Client: The target is ribosome-binding factor A from a Gammaproteobacteria bacterium.

Target sequence: MPSQDFKRSDRIADLIKVEISKIINTEVKDPRVVGITVLGVNISPDMKKADIYISDSNSFSDIKIEEIKIGLEKSKGFIRRKLSQNLDLRRTPEIFFKVENLFY

Starting nanobody, with sequential rather than antibody numbering: QVQLVESGGGLVQAGGSLRLSCAASGSISSNDVVGWYRQAPGKQRELVATIITPVNIKYADSVKGRFTISRDNAKNTVYLQMNSLKPEDTAVYYCRHGGVGRSGFLRYWGQGTQVTVSS

Consultant: Every structure and binding outcome here is predicted by computation, and none is a laboratory measurement.

Client: What happens with K58W/R102I?

Consultant: That candidate ranks lower than its parent, the starting design. In the parent, CDR2 residue K58 lies against target F60. R102, in CDR3, rests on target F6, forms a salt bridge with D10 and makes a backbone hydrogen bond to N42. The candidate cannot be placed reliably. Isoleucine cannot pair with an aspartate's charge, which may matter, but the bulky tryptophan could also be responsible.

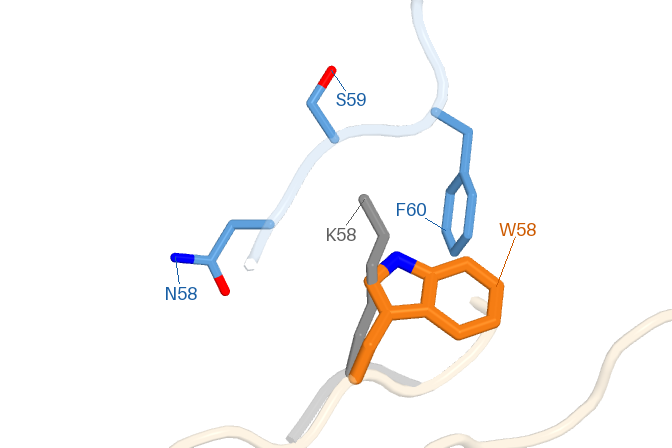
K58W overlaid on the parent's pose near target N58, S59 and F60, with the old side chain gray, the new one orange and target residues blue. Dashes in these pictures mark polar contacts in a single prediction; only those that persist from model to model count as bonds in the text.

Client: And N56L, in CDR2?

Consultant: It ranks higher and becomes the parent. The asparagine's hydrogen bond to target T37 gives way to light leucine contacts with T37 and S57. Binder I52 and K58 now reach L102 and F103 in the target's C-terminal tail, while contacts with target L39 and F60 drop away. The benefit may come from this resettling against the hydrophobic tail, since leucine itself touches so little.

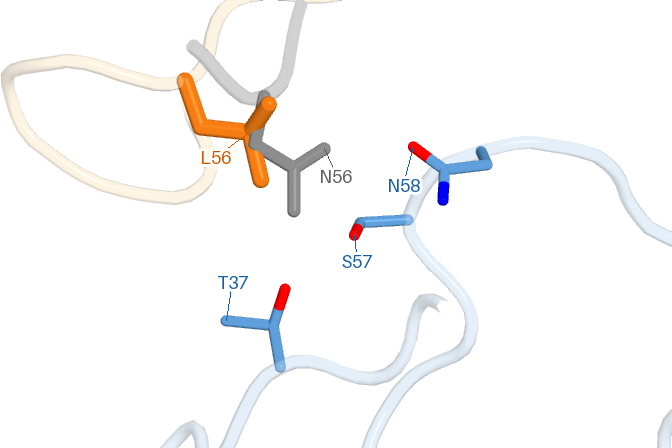
N56L beside target T37, S57 and N58.

Client: How does D32S/V55L fare?

Consultant: It ranks lower. Neither position 32 in CDR1 nor 55 in CDR2 holds a lasting contact with the target, before or after. Elsewhere, binder I52 and K58 let go of the tail, V100 trades target N42 for L39, and L47 returns to target F60. Any effect seems indirect, perhaps through loop shape.

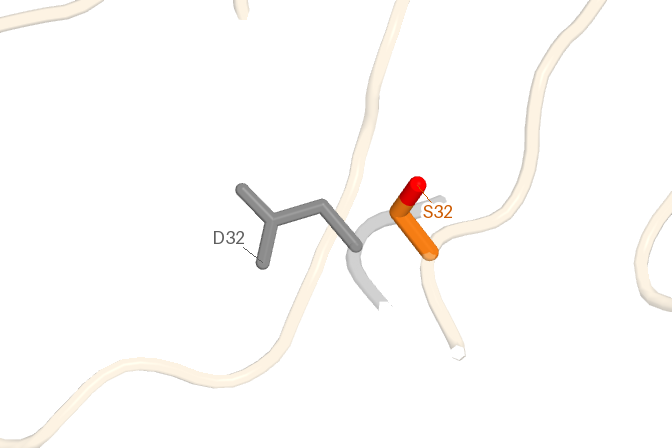
D32S, with no target residue near enough to draw.

Client: What about G101D, in CDR3?

Consultant: The candidate ranks far lower. The parent's glycine only brushes target N42, and with aspartate there is no dependable pose. Glycine allows backbone turns that other residues resist, so the loop may need that freedom, or may not accommodate a charged side chain here.

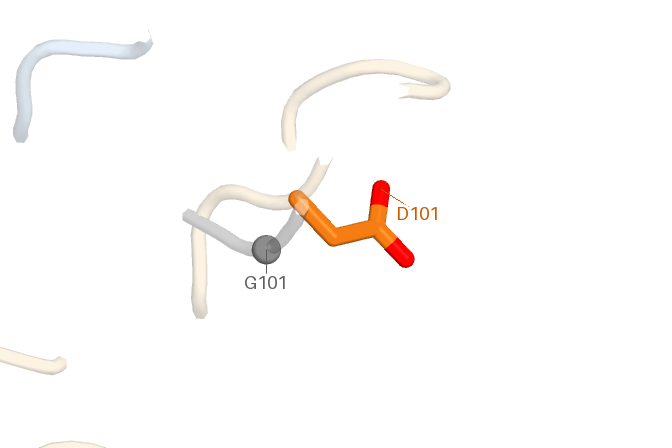
G101D, with no target residue within drawing range.

Client: What does I52W do?

Consultant: It ranks much lower. In CDR2, isoleucine sits against target T37, S57 and L102, whereas tryptophan keeps only T37. Binder V100 also loses target N42. A compact, branched side chain appears to fit between the target's strand and tail where a broad ring does not.

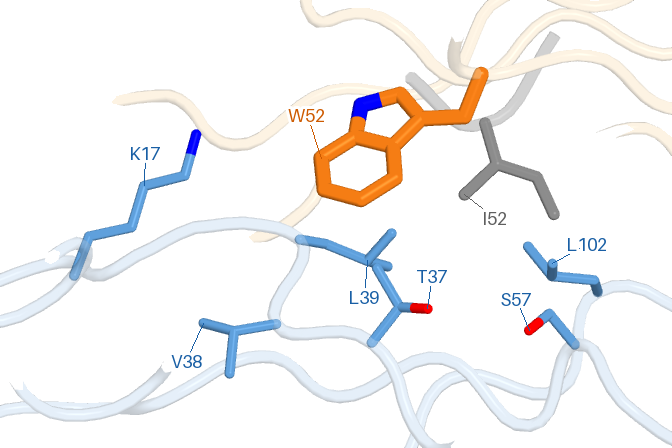
I52W among target K17, T37, V38, L39, S57 and L102.

Client: How about R96I/S103A, both in CDR3?

Consultant: This pair ranks lower. R96 grazes target N101 and L102, and S103 grazes N42, but neither replacement keeps a steady contact. The pose shifts, adding hydrogen bonds to target K17 and G35 and a contact with L39. Binder Y37 loses its hydrogen bond to the backbone of target L102, and I52 and K58 leave the tail. Those gains apparently do not make up for the lost tail contacts.

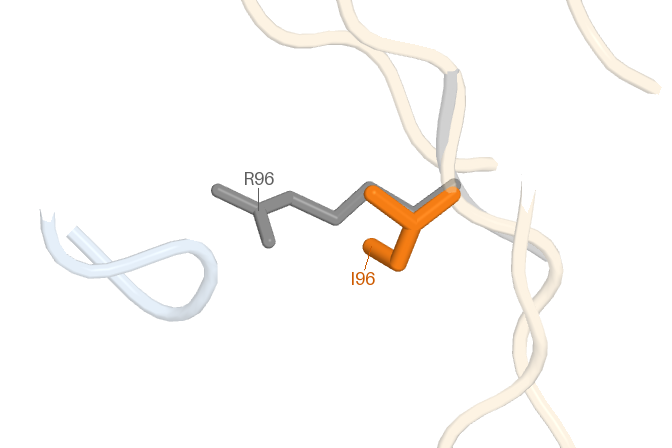
R96I, with the parent overlaid on the new pose and no target residue close enough to show.

Client: And R96K/V100T?

Consultant: It also ranks lower than the parent. Lysine forms a hydrogen bond to the backbone of target Y104. In CDR3, threonine keeps valine's contacts with target G40, N42 and Y53 and adds V41. However, binder V33 moves from target L102 to L39, and K58 loses F103. Placing a hydroxyl where valine offers a methyl may be costly, though the lysine could equally be the cause.

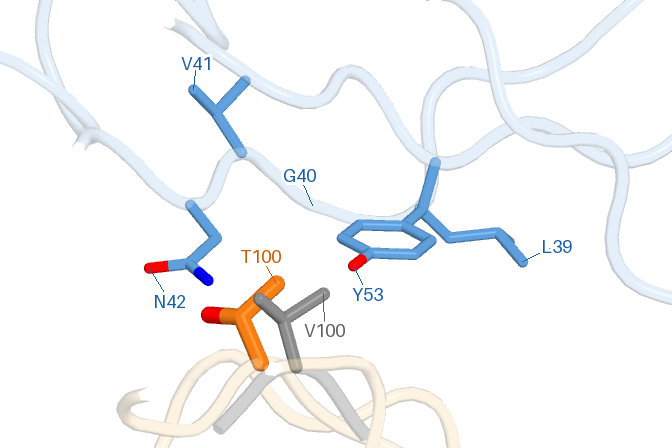
V100T against target L39, G40, V41, N42 and Y53.

Client: What comes of G101A/R102Y?

Consultant: A candidate that ranks lower. Alanine skims target N42 just as glycine does. Tyrosine gives up arginine's contact with target F6 and its backbone hydrogen bond to N42, retaining only a faint touch there. Binder I52 and K58 again slip off the tail. Losing arginine's reach is a plausible cause, but alanine may also strain the loop.

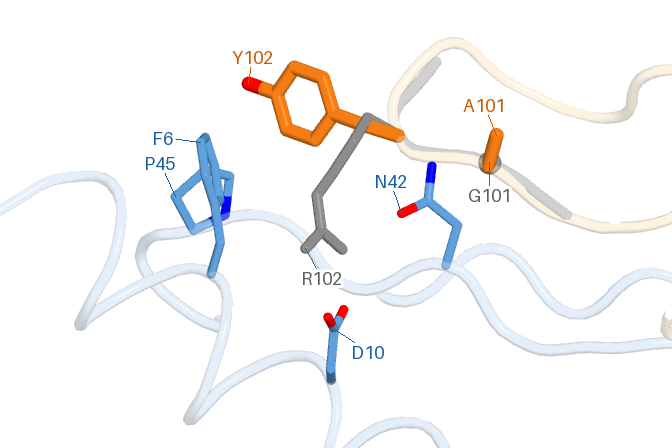
G101A/R102Y near target F6, D10, N42 and P45.

Client: What about G104D, further along CDR3?

Consultant: That ranks far lower. The glycine lies lightly against target N42 and Y53, and the aspartate version yields no trustworthy pose. The loop probably passes too close to the target's sheet to take a charged side chain, or it needs glycine's flexibility.

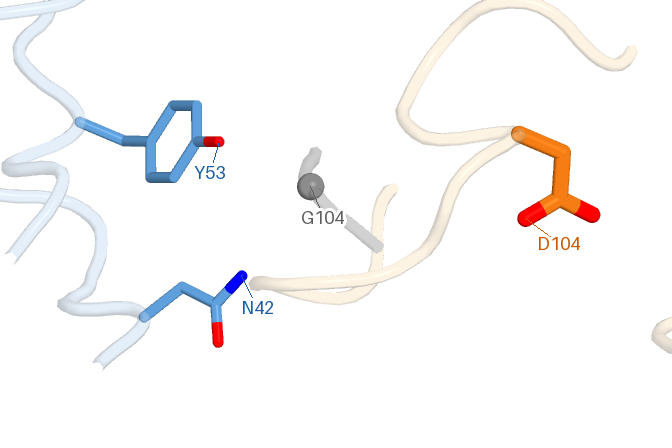
G104D overlaid on the parent's pose beside target N42 and Y53.

Client: How does R96P/G101H compare?

Consultant: It ranks well below the parent. The original residues make only slight contacts, R96 with target N101 and L102 and G101 with N42, yet the candidate finds no settled position. Proline restricts the backbone at the base of CDR3, and histidine replaces a flexible glycine. Either could distort the loop.

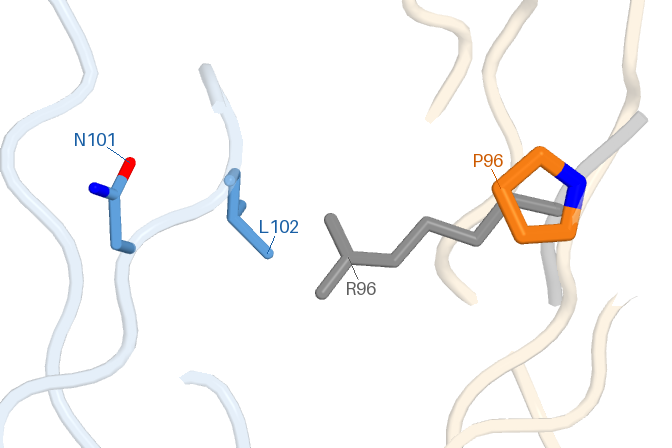
R96P overlaid on the parent's pose near target N101 and L102.

Client: And T50F/G98S?

Consultant: This one ranks higher and takes over as the parent. In CDR2, T50 has no steady contact, while phenylalanine reaches target S57, L102 and F103. Position 98 in CDR3 stays out of contact, and binder V100 gains target V41. An aromatic ring filling space beside the hydrophobic tail is the likelier explanation, although serine may help shape the loop.

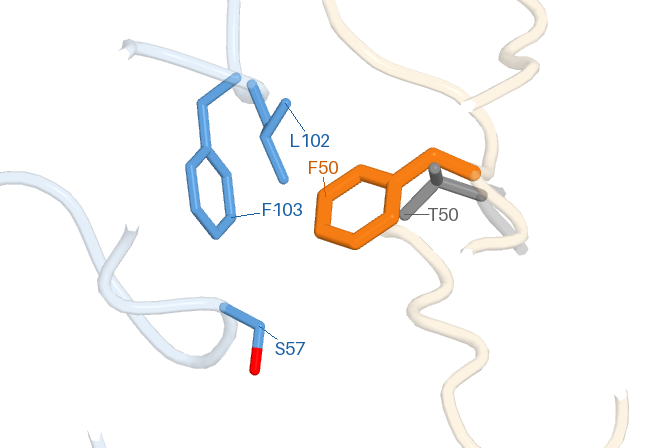
T50F with target S57, L102 and F103.

Client: What happens with K58H/G99F?

Consultant: It ranks higher, so both substitutions carry forward. Histidine keeps lysine's contact with target F103 but drops its hydrogen bond to the backbone of target N58. Position 99 in CDR3 has no lasting contact as either glycine or phenylalanine. The contacts do not explain the gain.

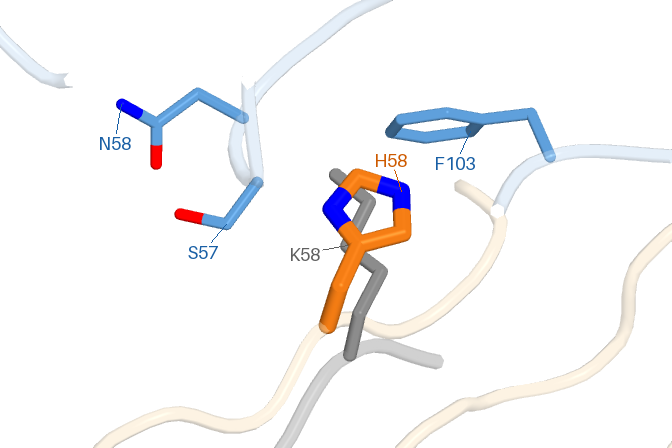
K58H near target S57, N58 and F103.

Client: What about R102P/G104Y?

Consultant: The candidate ranks far lower. Proline meets target D10 and A13 and forms a backbone hydrogen bond with I43, while tyrosine's backbone bonds to N42. Gone are arginine's contact with target F6, its salt bridge with D10 and binder R107's hydrogen bond to target N101. CDR3 seems to rearrange, and its new contacts apparently cannot replace the old ones.

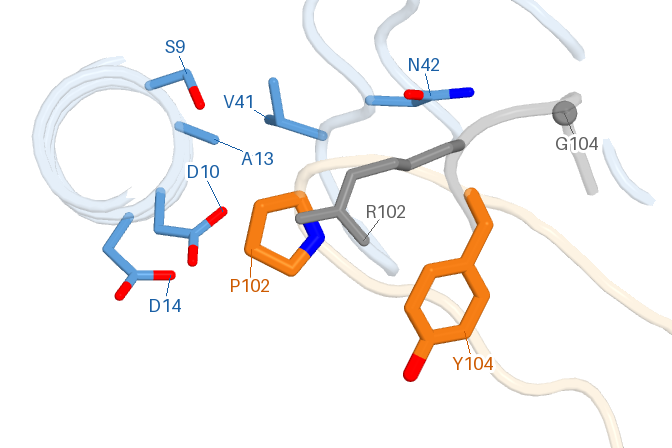
R102P/G104Y, with the parent overlaid on the new pose, near target S9, D10, A13, D14, V41 and N42.

Client: And V55R/H58K?

Consultant: It ranks about level, and the parent stays. Position 55 remains clear of the target. Lysine keeps target F103 and restores the hydrogen bond to target N58, while binder I52 picks up L39. Unless the substitutions offset each other, histidine and lysine serve similarly at 58. That hints that G99F contributes to the earlier gain, without establishing it.

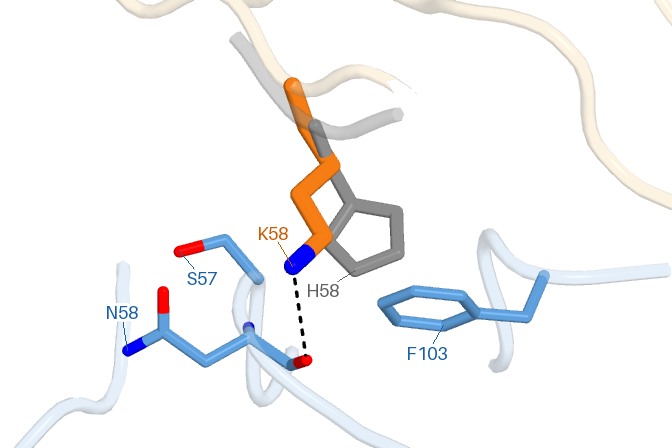
H58K beside target S57, N58 and F103.

Client: How does G104H/R107Q do?

Consultant: It ranks lower. In CDR3, R107 forms a salt bridge with target E100 and a hydrogen bond to the backbone of N101. Neutral glutamine loses both and merely brushes N101. Histidine at 104 grazes target Y53 and loses glycine's light contact with N42. The missing charge and the added bulk could each contribute.

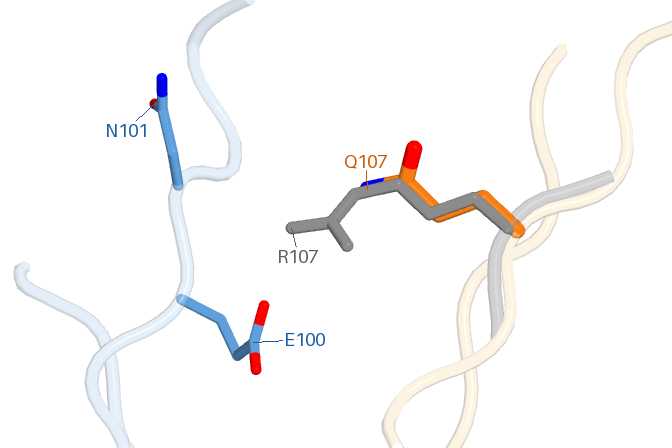
R107Q near target E100 and N101.

Client: What about G101L/R102L?

Consultant: It ranks far lower. The binder takes a different pose, with L101 making a backbone hydrogen bond to target K98 and L102 just touching that residue. The contacts these positions make with target F6, D10 and N42 all vanish. Leucine offers neither glycine's flexibility nor arginine's charge, which may be why the original arrangement does not hold.

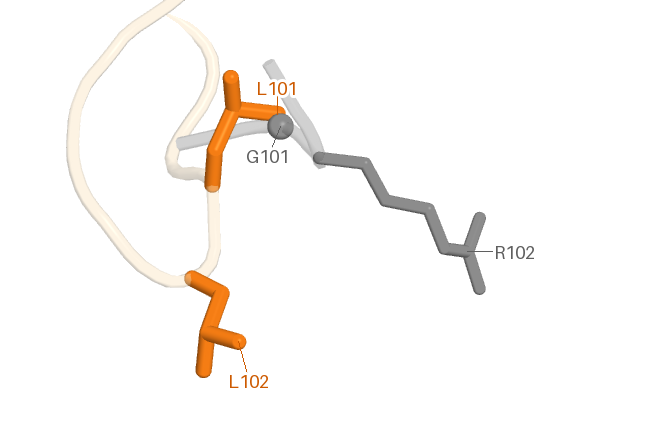
G101L/R102L, with the parent overlaid on the new pose and no target residue near enough to draw.

Client: And V55L alone?

Consultant: Its rank is essentially unchanged, so the parent is kept. Neither valine nor leucine engages the target steadily. This points to D32S as the likelier liability in D32S/V55L, though that pair has a different parent.

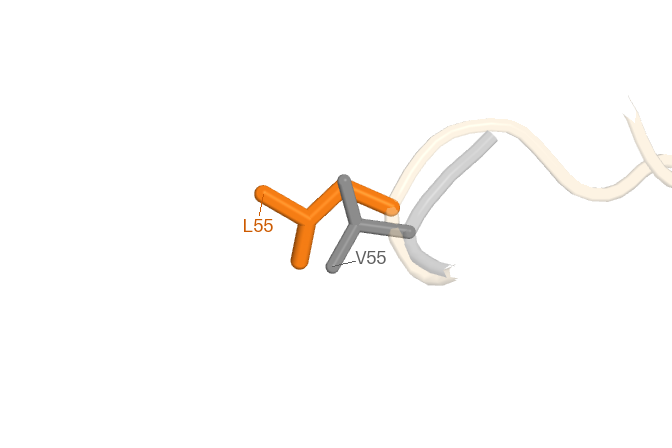
V55L, with no target residue close enough to appear.

Client: What does F50T/R107K give?

Consultant: It ranks lower. Threonine loses phenylalanine's contacts with target S57, L102 and F103. Lysine preserves the salt bridge with target E100 but not the hydrogen bond to N101. This fits a useful role for the ring at 50, though the arginine's loss may share the cost.

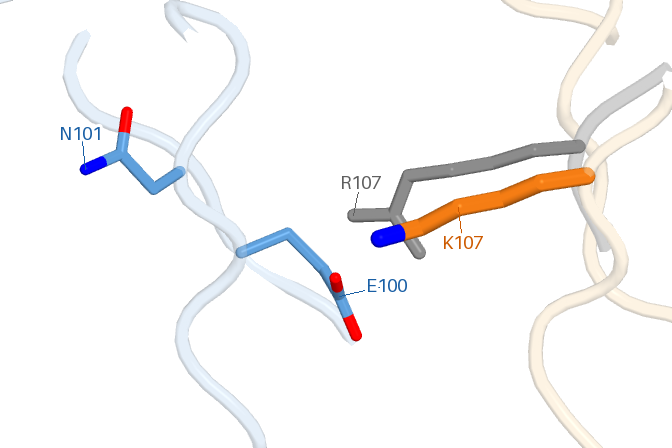
R107K beside target E100 and N101.

Client: Which design is best overall?

Consultant: The one carrying T50F/N56L/K58H/G98S/G99F. It ranks far higher than the starting design, and its predicted interface is moderately confident.

Its sequence: QVQLVESGGGLVQAGGSLRLSCAASGSISSNDVVGWYRQAPGKQRELVAFIITPVLIHYADSVKGRFTISRDNAKNTVYLQMNSLKPEDTAVYYCRHSFVGRSGFLRYWGQGTQVTVSS

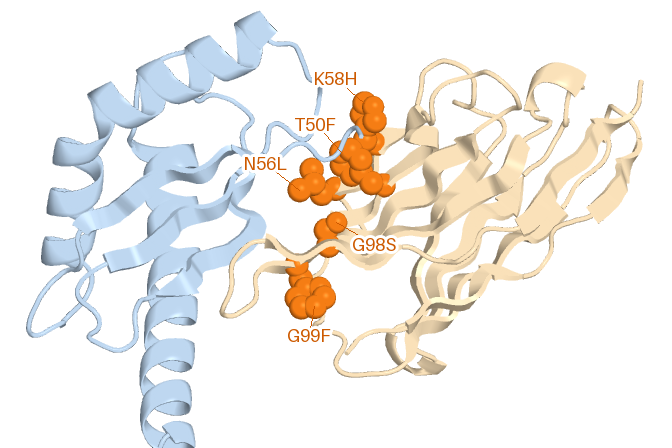
The whole final complex, with the target pale blue, the binder pale orange and side chains that differ from the start as orange spheres.

Client: So what does this target want from a binder?

Consultant: The predictions favor a snug, largely hydrophobic cover for the target's tail. Binder V33, F50 and I52 meet target L102, while framework L47, F50 and H58 meet F103. Binder Y37 and R96 hydrogen-bond to the tail's backbone. An aromatic ring appears to suit 50, a compact branched side chain suits 52, and leucine is preferred to asparagine at 56, beside target T37. Histidine or lysine seems acceptable at 58, and 55 looks tolerant.

In CDR3, the favored designs lay nonpolar V100 and F105 on the target's sheet around Y53. They keep arginine at 102 for target F6, D10 and N42, and at 107 for target E100 and N101. Every candidate replacing an arginine at 96, 102 or 107 ranks lower, though always with another substitution alongside.

The clearest things to avoid are tryptophan at 52 and aspartate at 101 or 104. Other replacements of those glycines, seen only in pairs, also rank lower, so the predictions favor keeping both despite how little they touch the target.